The starting design is a 67-residue minibinder with two helices, set against TsaE, a tRNA threonylcarbamoyladenosine biosynthesis protein from a Xanthomonadales bacterium.

Target sequence: MTKDISTLLQLEDFAKDLSSRLQPGDVVFLKGDLGAGKTTFTQFLIKSLGYDKRVKSPTYAIYETYNLDKATVYHIDLYRIGNQEEIYYLGIDDIFNGENIVIIEWPERGNSVLPEPSMIITFELLKNKKRIVNLHIT

Starting binder: SKEEEKKILEKKIKKLEKIHDELNKMLAIVKEKIKKEPTEELQKKKRELYEIKRKVRRAVYRPWLKL

Predicted complex (target, then binder):
């Protein structure tokens, strides 16, 4: 499935649609280059799931957590991870426990450690400032 | 027609969501048993149920991508 997300309204609408379908235990991989819209999408997604405060970027802290009524949401950014063993120190068994919603940017950095996702969303910034997402399942 | 195809896909999603709900009930039972007496057998069963649950979630999303 391919969706146009070139405007912030389109991106927010896509995030709202996904948020209505996410369930505890879902793992979502966000792929794409820097600036393709992954972090902005995740901010809309977490807000749509019921978080009413400012959503912070997890790039420096590797992850942020959001304790919501439906589930705890983990937003993980592996961009700056030095090696995959660092992922073990995050507490994999607690994060991927079948009850949390886990949203992972740059999942390629954790290939041998991360579980299989529920969905993969690939963000692309095209020419003429058009933006798309490709949704697929392995 | 597209409306009939959408109904079929939504019905598939509903059936798979029911299976997911049953898996959550089974997990709750296993977790209660682990709380009383953690064994390697129960921990293995919990991990297996999580793996099945993830597979069911992927199966839910496949027809959704066609809507």
């Amino acid at each position: 499935m391919t969706k146009d997300i070139s405007t912030l309204l389109q991106l927010e609408d896509f995030a709202k649609d996904l948020s209505s379908r996410l369930q505890p235990g879902d793992v979502v991989f966000l792929k794409g280059d820097l600036g393709a819209g992954k972090t902005t999408f995740t901010q809309f997604l977490i807000k749509s799931l019921g978080y009413d405060k400012r959503v912070k970027s997890p790039t420096y802290a590797i992850y942020e957590t959001y304790n919501l009524d439906k589930a705890t949401v983990y937003h993980i950014d592996l961009y700056r991870i030095g090696n995959q063993e660092e992922i073990y120190y995050l507490g994999i068994d607690d994060i991927f426990n079948g009850e949390n919603i886990v949203i992972i940017e740059w999942p390629e950095r954790g290939n041998s450690v991360l579980p299989e996702p529920s969905m993969i969303i690939t963000f692309e910034l095209l020419k003429n400032k058009k933006r798309i997402v490709n949704l697929h399942i392995t | 027609s597209k409306e009939e195809e959408k109904k079929i896909l939504e019905k598939k999603i509903k059936k798979l969501e029911k299976i997911h709900d049953e898996l959550n009930k089974m997990l709750a039972i296993v977790k209660e048993k682990i709380k009383k007496e953690p064994t390697e057998e129960l921990q293995k069963k919990k991990r297996e149920l999580y793996e099945i649950k993830r597979k069911v979630r992927r199966a839910v999303y496949r027809p959704w991508l066609k809507l």

The binder's second helix makes most of the contact. Its Tyr61, Trp64 and Leu65 cover a hydrophobic patch formed by the target's Leu18, Met119, Leu135 and Ile137, while its basic residues reach acidic side chains and backbone in the neighboring loops. All structures and outcomes here are computed, not measured.

Substitutions always refer to the binder. Each variant is built on, and compared with, the baseline, meaning the best design so far.

Q: In the second helix, Arg54 grazes the target's Phe96, Pro115 and Glu116, and Arg62 rests on target Ile137 and hydrogen-bonds to the Thr138 backbone. Does R54Y/R62M improve predicted binding?

A: No, it makes predicted binding worse, and the model cannot place the variant reliably. Methionine cannot make arginine's hydrogen bond, and two positive charges disappear near an acidic loop. Either substitution could be responsible.

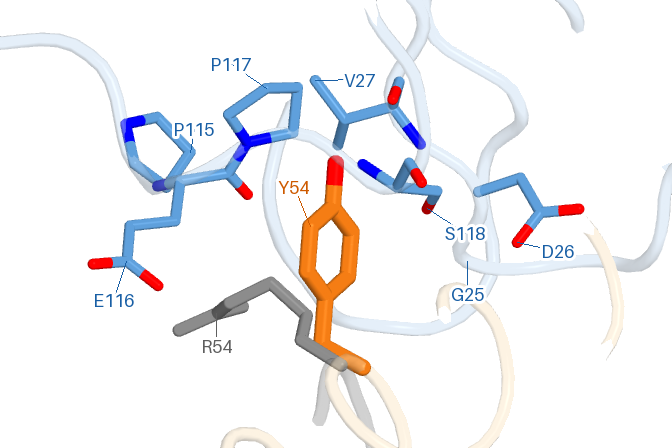
R54Y, overlaid on the baseline pose near target Asp26, Pro115 and Glu116, with the old side chain gray, the new one orange and target residues blue. In every panel, a dashed line is a polar contact in that particular model; the description keeps to bonds found in a majority of the models.

Q: Binder Lys53 hydrogen-bonds to the backbone of target Gly98. Binder Tyr61 lies against target Asp26, Ser118, Met119 and Ile137, and hydrogen-bonds to Asp26 and the Arg21 backbone. Is K53R/Y61F harmful or helpful?

A: Helpful, the prediction says, and it becomes the baseline. Arg53 reaches the backbone of both Gly98 and Pro24 on the target, while Phe61 keeps the packing without the hydrogen bonds. Elsewhere, binder Glu17 gains a salt bridge to target Arg21, and binder Tyr50 a hydrogen bond to target Glu99. Arginine's extra hydrogen-bond donors may suit the loops, or a plain ring may suit the hydrophobic patch, but the effects cannot be separated.

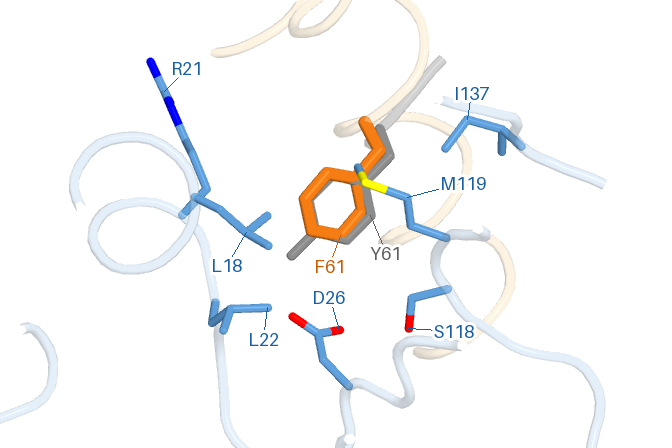
Y61F among target Arg21, Asp26, Ser118, Met119 and Ile137.

Q: Binder Arg53 holds those loop backbones. A turn along, Arg57 forms a salt bridge with target Asp26, hydrogen-bonds to the Arg21 backbone and leans on Gln23. Is predicted binding enhanced by the R53M/R57E variant?

A: No, it is greatly diminished, with no dependable pose. Neither new side chain can donate those hydrogen bonds, and Glu57 would probably be repelled by target Asp26.

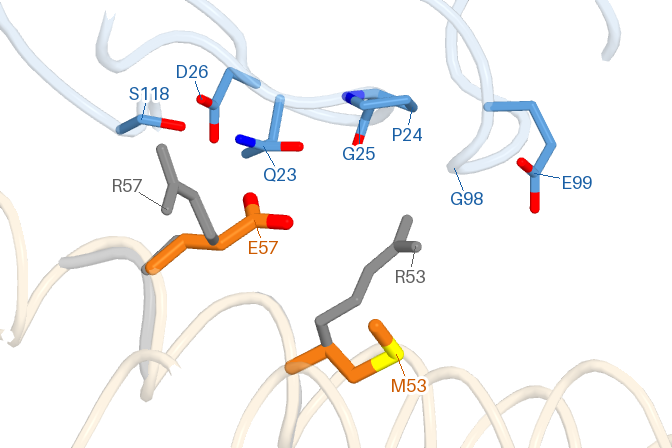
R53M/R57E, overlaid on the baseline pose beside target Pro24, Asp26, Gly98 and Glu99.

Q: Lys31, in the first helix, forms a salt bridge with target Glu99, and Lys66, near the binder's end, only brushes target Met1. Does K31E/K66H improve binding in the model?

A: No, it makes predicted binding far worse, and the binder's position becomes uncertain. Turning an attraction to Glu99 into a repulsion is the likelier cause, although K66H is not tested alone.

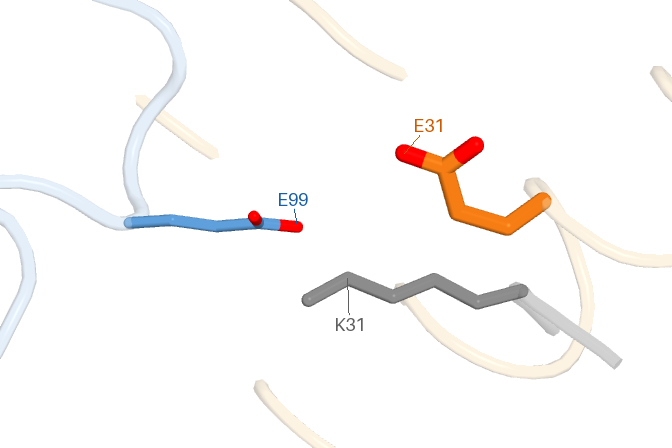
K31E opposite target Glu99.

Q: Glu17, in the binder's first helix, pairs with target Arg21, and Arg58, in the second, rests on target Ile137. Is E17H/R58K harmful or helpful?

A: Very harmful, by the computation, which finds no trustworthy pose. Lysine preserves the charge at 58, but histidine removes the negative charge facing Arg21, so suspicion falls on position 17.

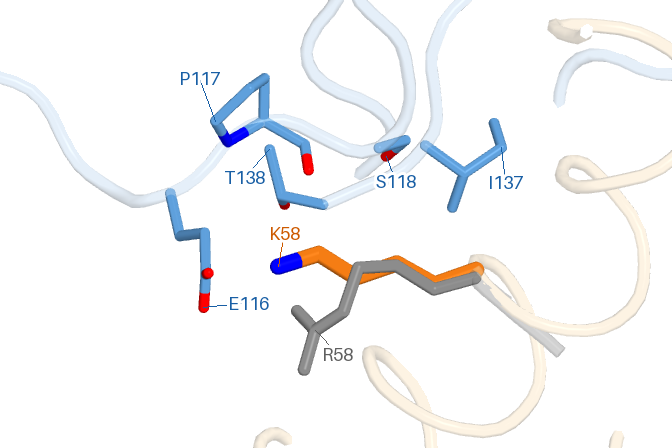
R58K, overlaid on the baseline pose near target Glu116, Ile137 and Thr138.

Q: Binder Arg57 engages target Arg21, Gln23 and Asp26, while Leu65 sits against the target's Met1, Leu135 and Ile137. Is predicted binding enhanced by the R57F/L65R variant?

A: No, it is sharply diminished, and no reliable complex emerges. A nonpolar ring replaces a salt-bridge partner, and a charge lands on a hydrophobic surface. Either mismatch might be enough.

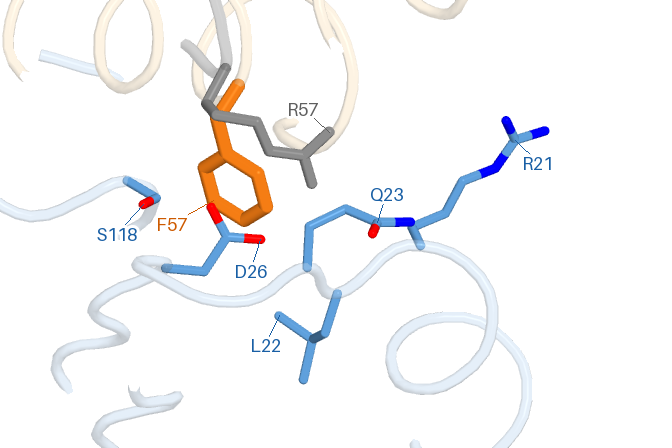
R57F, overlaid on the baseline pose beside target Arg21, Gln23 and Asp26.

Q: Binder Arg58 touches target Ile137, close to Glu116 and Thr138. Does R58F improve predicted binding?

A: No, this substitution alone makes it far worse and leaves the placement in doubt. Despite the neighboring isoleucine, the site seems to want a flexible, positively charged side chain instead of a rigid ring.

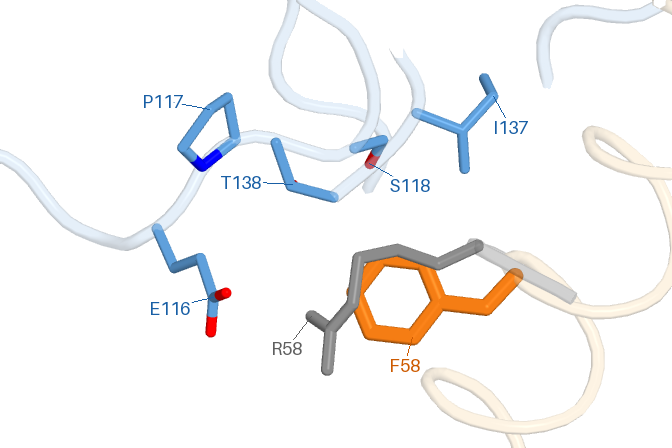
R58F near target Glu116, Ser118, Ile137 and Thr138.

Q: Binder Glu17 still pairs with target Arg21, and Arg58 still lies on target Ile137. Is E17D/R58K harmful or helpful?

A: Helpful, according to the model, and both substitutions carry forward. Asp17 keeps the salt bridge. Lys58 stays on Ile137, adds a salt bridge to target Glu116 and hydrogen-bonds to Thr138, including its backbone. Binder Arg54 also pairs with Glu116, though Arg57 now sits near the like charge of target Arg21. This variant differs from E17H/R58K only at position 17, which suggests that an acid matters there. It does not show which substitution provides the gain.

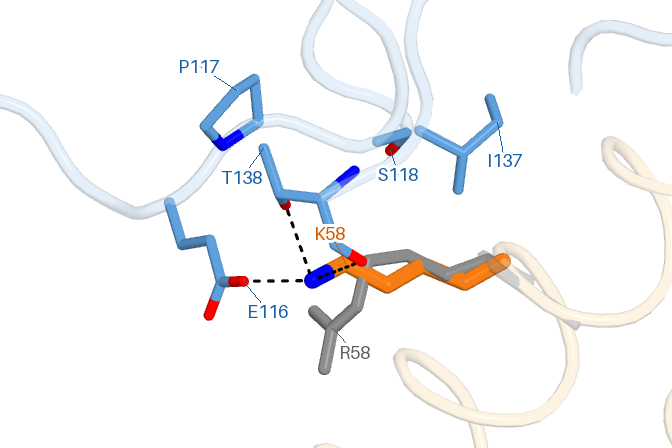
R58K beside target Glu116, Ile137 and Thr138.

Q: Binder Arg54 now has a salt bridge to target Glu116. Is predicted binding enhanced by the R54H variant?

A: Yes, enhanced, and His54 joins the baseline. It gives up the salt bridge and only skims the target's Glu116, Pro117 and Ser118, so the contacts do not explain the gain. Perhaps a compact polar residue is enough here, with Lys58 already pairing with Glu116.

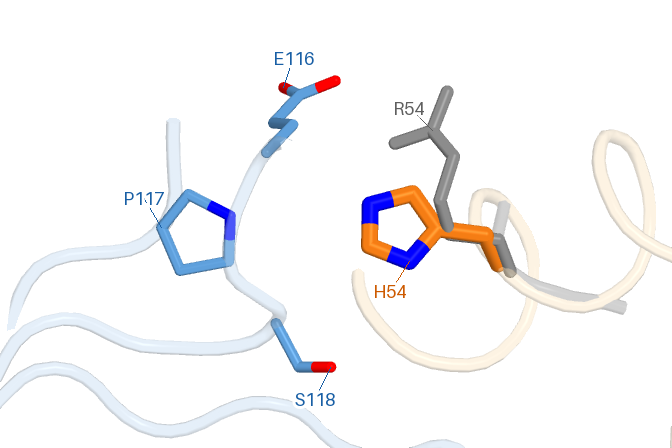
R54H next to target Glu116, Pro117 and Ser118.

Q: Binder Arg57 pairs with target Asp26 and bonds to the backbone of Arg21, while lying close to that residue's positive charge. Lys58 engages target Glu116, Ile137 and Thr138. Does R57M/K58R improve computed binding?

A: No, it makes it far worse, with no convincing pose. Methionine would remove any repulsion from Arg21, but also the salt bridge and hydrogen bond. Since earlier baselines accommodate Arg58, losing Arg57 is the more plausible cause.

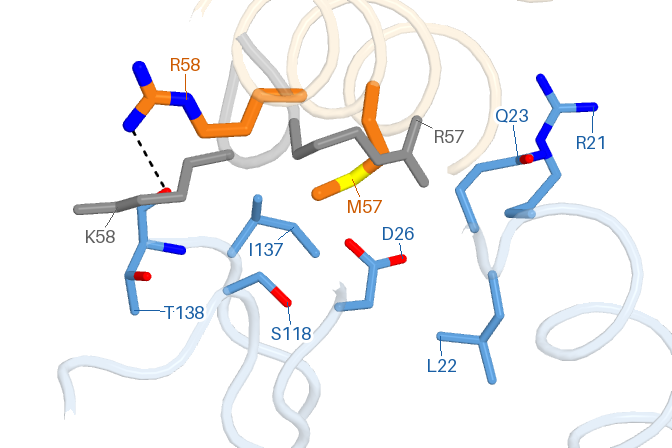
R57M/K58R with target Arg21, Gln23, Asp26, Ile137 and Thr138.

Q: In the current baseline, binder Arg53 hydrogen-bonds to the backbone of target Gly98. Is R53Y harmful or helpful?

A: Strongly harmful, the prediction indicates, and the binder cannot be positioned with confidence. Tyrosine can donate a hydrogen bond, but it is stiff and uncharged, and probably cannot meet this loop as arginine or lysine does.

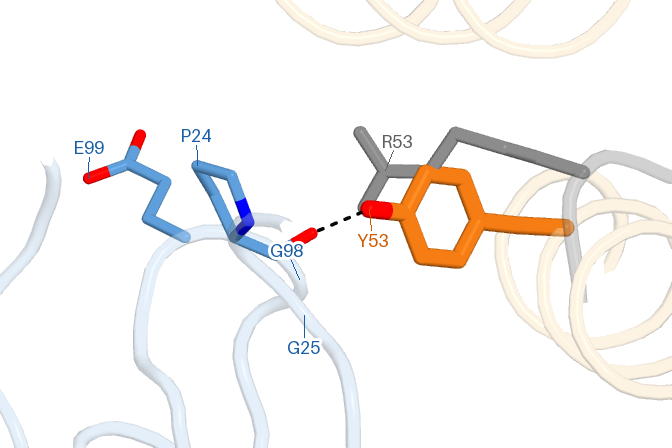
R53Y near target Pro24, Gly25, Gly98 and Glu99.

Q: Starting again from binder Arg53 and its bond to target Gly98, is predicted binding enhanced by the R53E variant?

A: No, it is heavily diminished, again without a settled pose. Glutamate has no hydrogen to offer a backbone carbonyl, and it brings negative charge near target Glu99. The results at 53 together point to a need for a long, basic side chain.

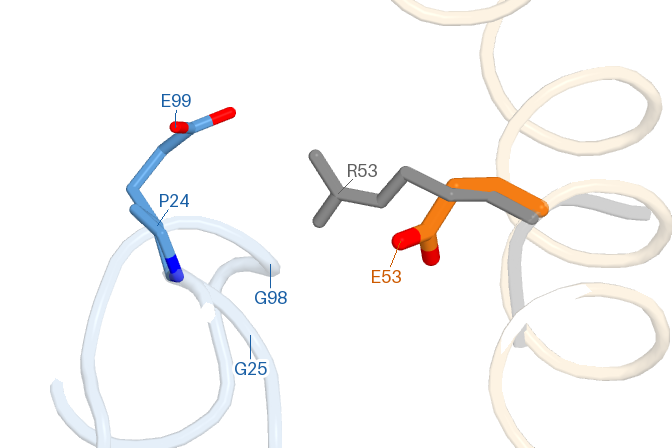
R53E, overlaid on the baseline pose near target Pro24, Gly98 and Glu99.

Q: His20, in the binder's first helix, rests against target Gln23. Binder Arg62 contacts target Ile137 and hydrogen-bonds to the Thr138 backbone. Does H20N/R62H improve predicted binding?

A: No, it makes it much worse. Asn20 hardly reaches Gln23, and His62 keeps the Ile137 contact but loses the hydrogen bond. Binder Lys58 also loses a hydrogen bond to Thr138. The smaller side chains seem to loosen the hold in both places, though their shares are unknown.

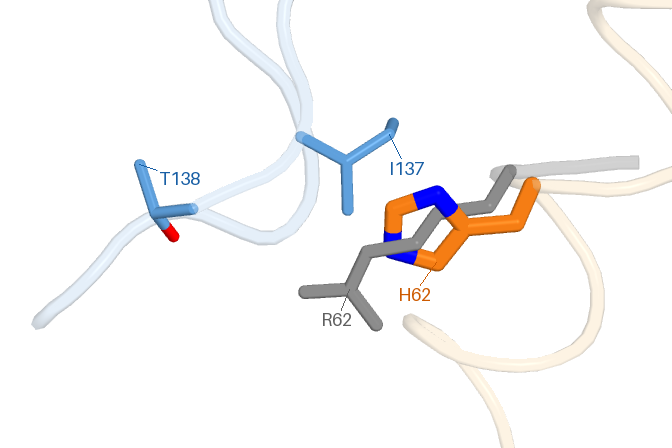
R62H beside target Ile137 and Thr138.

Q: Binder Phe61 fits against target Asp26, Ser118, Met119 and Ile137. Is F61L harmful or helpful?

A: Harmful, the model suggests. Leu61 retains Ser118, Met119 and Ile137 but no longer touches Asp26. Leucine is hydrophobic too, so the likely issue is that it fills the space less fully than the ring.

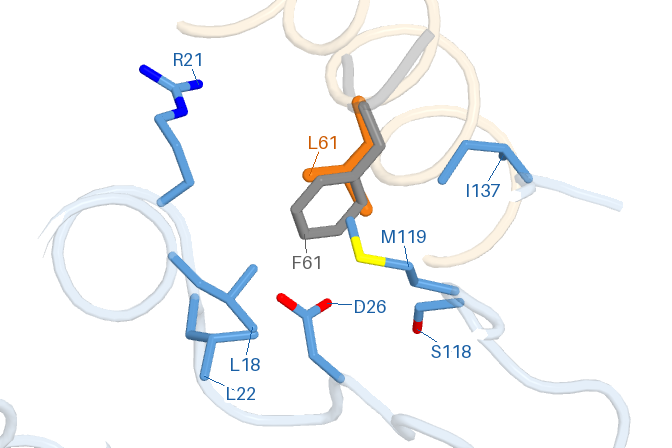
F61L among target Asp26, Ser118, Met119 and Ile137.

Q: Binder Leu65 lies on the target's Met1 and on Leu135 and Ile137 of its last strand and the adjoining loop. Is predicted binding enhanced by the L65I variant?

A: Yes, enhanced, making this the new baseline. Ile65 touches the same residues, so the contacts give no clear reason. Branching nearer the backbone may fit this hydrophobic surface more snugly.

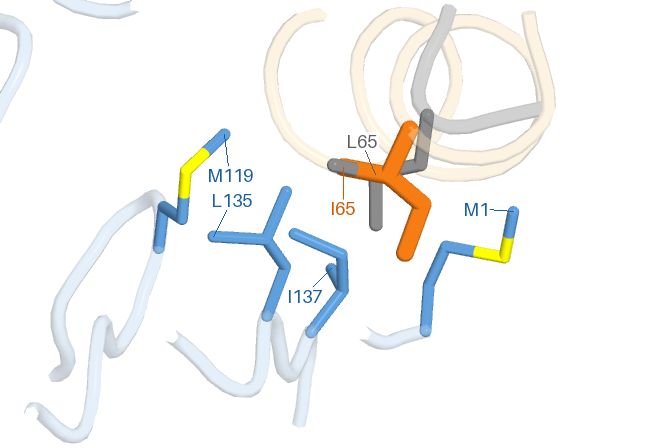
L65I with target Met1, Met119, Leu135 and Ile137.

Q: Binder Asp17 pairs with target Arg21, and Phe61 spans target Asp26, Ser118, Met119 and Ile137. Does D17E/F61L improve computed binding?

A: No, it makes it worse. Glu17 keeps the salt bridge, while Leu61 again loses Asp26. Binder His54 settles against target Ser118, and binder Arg57 is no longer close to the charge of target Arg21, but neither makes up the difference. F61L is unfavorable on its own and could account for this result.

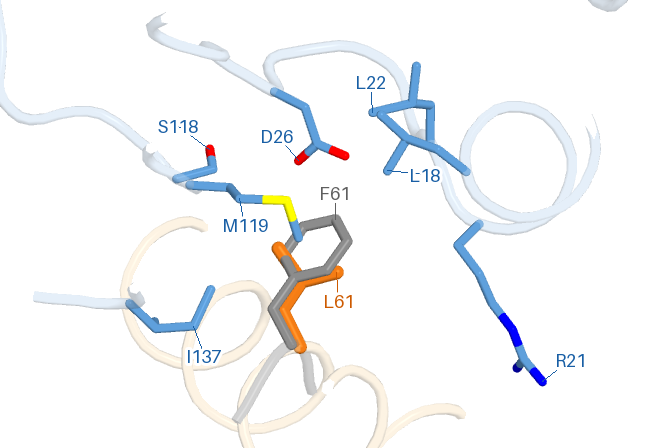
F61L near target Arg21, Asp26, Met119 and Ile137.

Q: Binder Ile65 covers target Met1, Leu135 and Ile137, and Lys66 has only a glancing contact with Met1. Is I65K/K66N harmful or helpful?

A: Severely harmful, as predicted by the model, which yields no credible placement. As with L65R, a charge is put onto a hydrophobic surface. That is the probable cause, although neither substitution at 65 is tested alone.

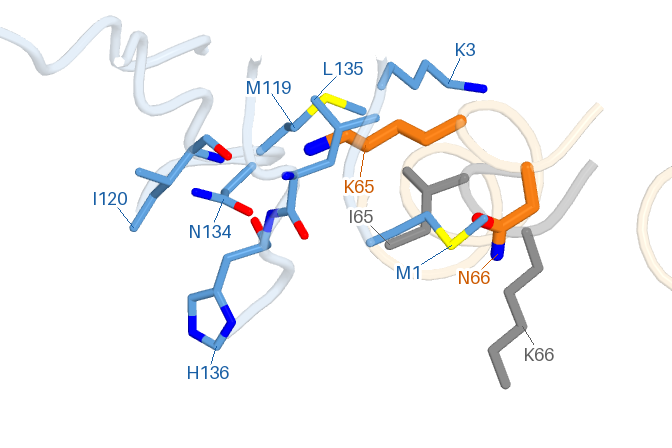
I65K/K66N, overlaid on the baseline pose near target Met1, Lys3, Met119 and Leu135.

The best design overall carries E17D/K53R/R54H/R58K/Y61F/L65I. It is predicted to bind far better than the starting design, with a confidently modelled interface in which His54 hydrogen-bonds to the backbone of target Glu116.

Final binder: SKEEEKKILEKKIKKLDKIHDELNKMLAIVKEKIKKEPTEELQKKKRELYEIRHKVRKAVFRPWIKL

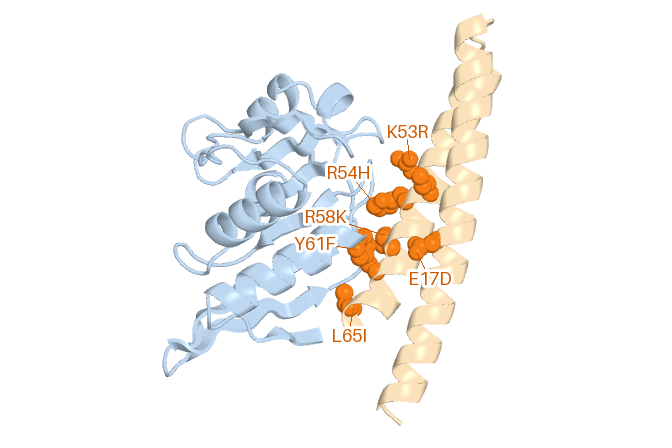
The whole final complex, with the target pale blue, the binder pale orange and the side chains that differ from the start as orange spheres.

For this target, the predictions favor a hydrophobic center with well-matched charges around it. At the center, binder position 61 prefers phenylalanine to leucine over target Met119 and Ile137, and position 65 prefers isoleucine to leucine against target Met1, Leu135 and Ile137. Binder Trp64 also packs here, on target Leu18 and Met119, but is never varied.

Around that center, the predictions favor basic binder residues: Arg53 for the target's Gly98 backbone, Arg57 for Asp26, Lys58 for Glu116 and Thr138, Arg62 for the Thr138 backbone and Lys31 for Glu99. The evidence for 31, 57 and 62 comes only from paired substitutions. Binder position 17 appears to need an acid facing target Arg21, and 54 does better with histidine than arginine. The changes to avoid are acids at 31, 53 or 57, aromatic rings at 53 or 58, nonpolar residues at 57, a smaller side chain at 61 and a positive charge at 65.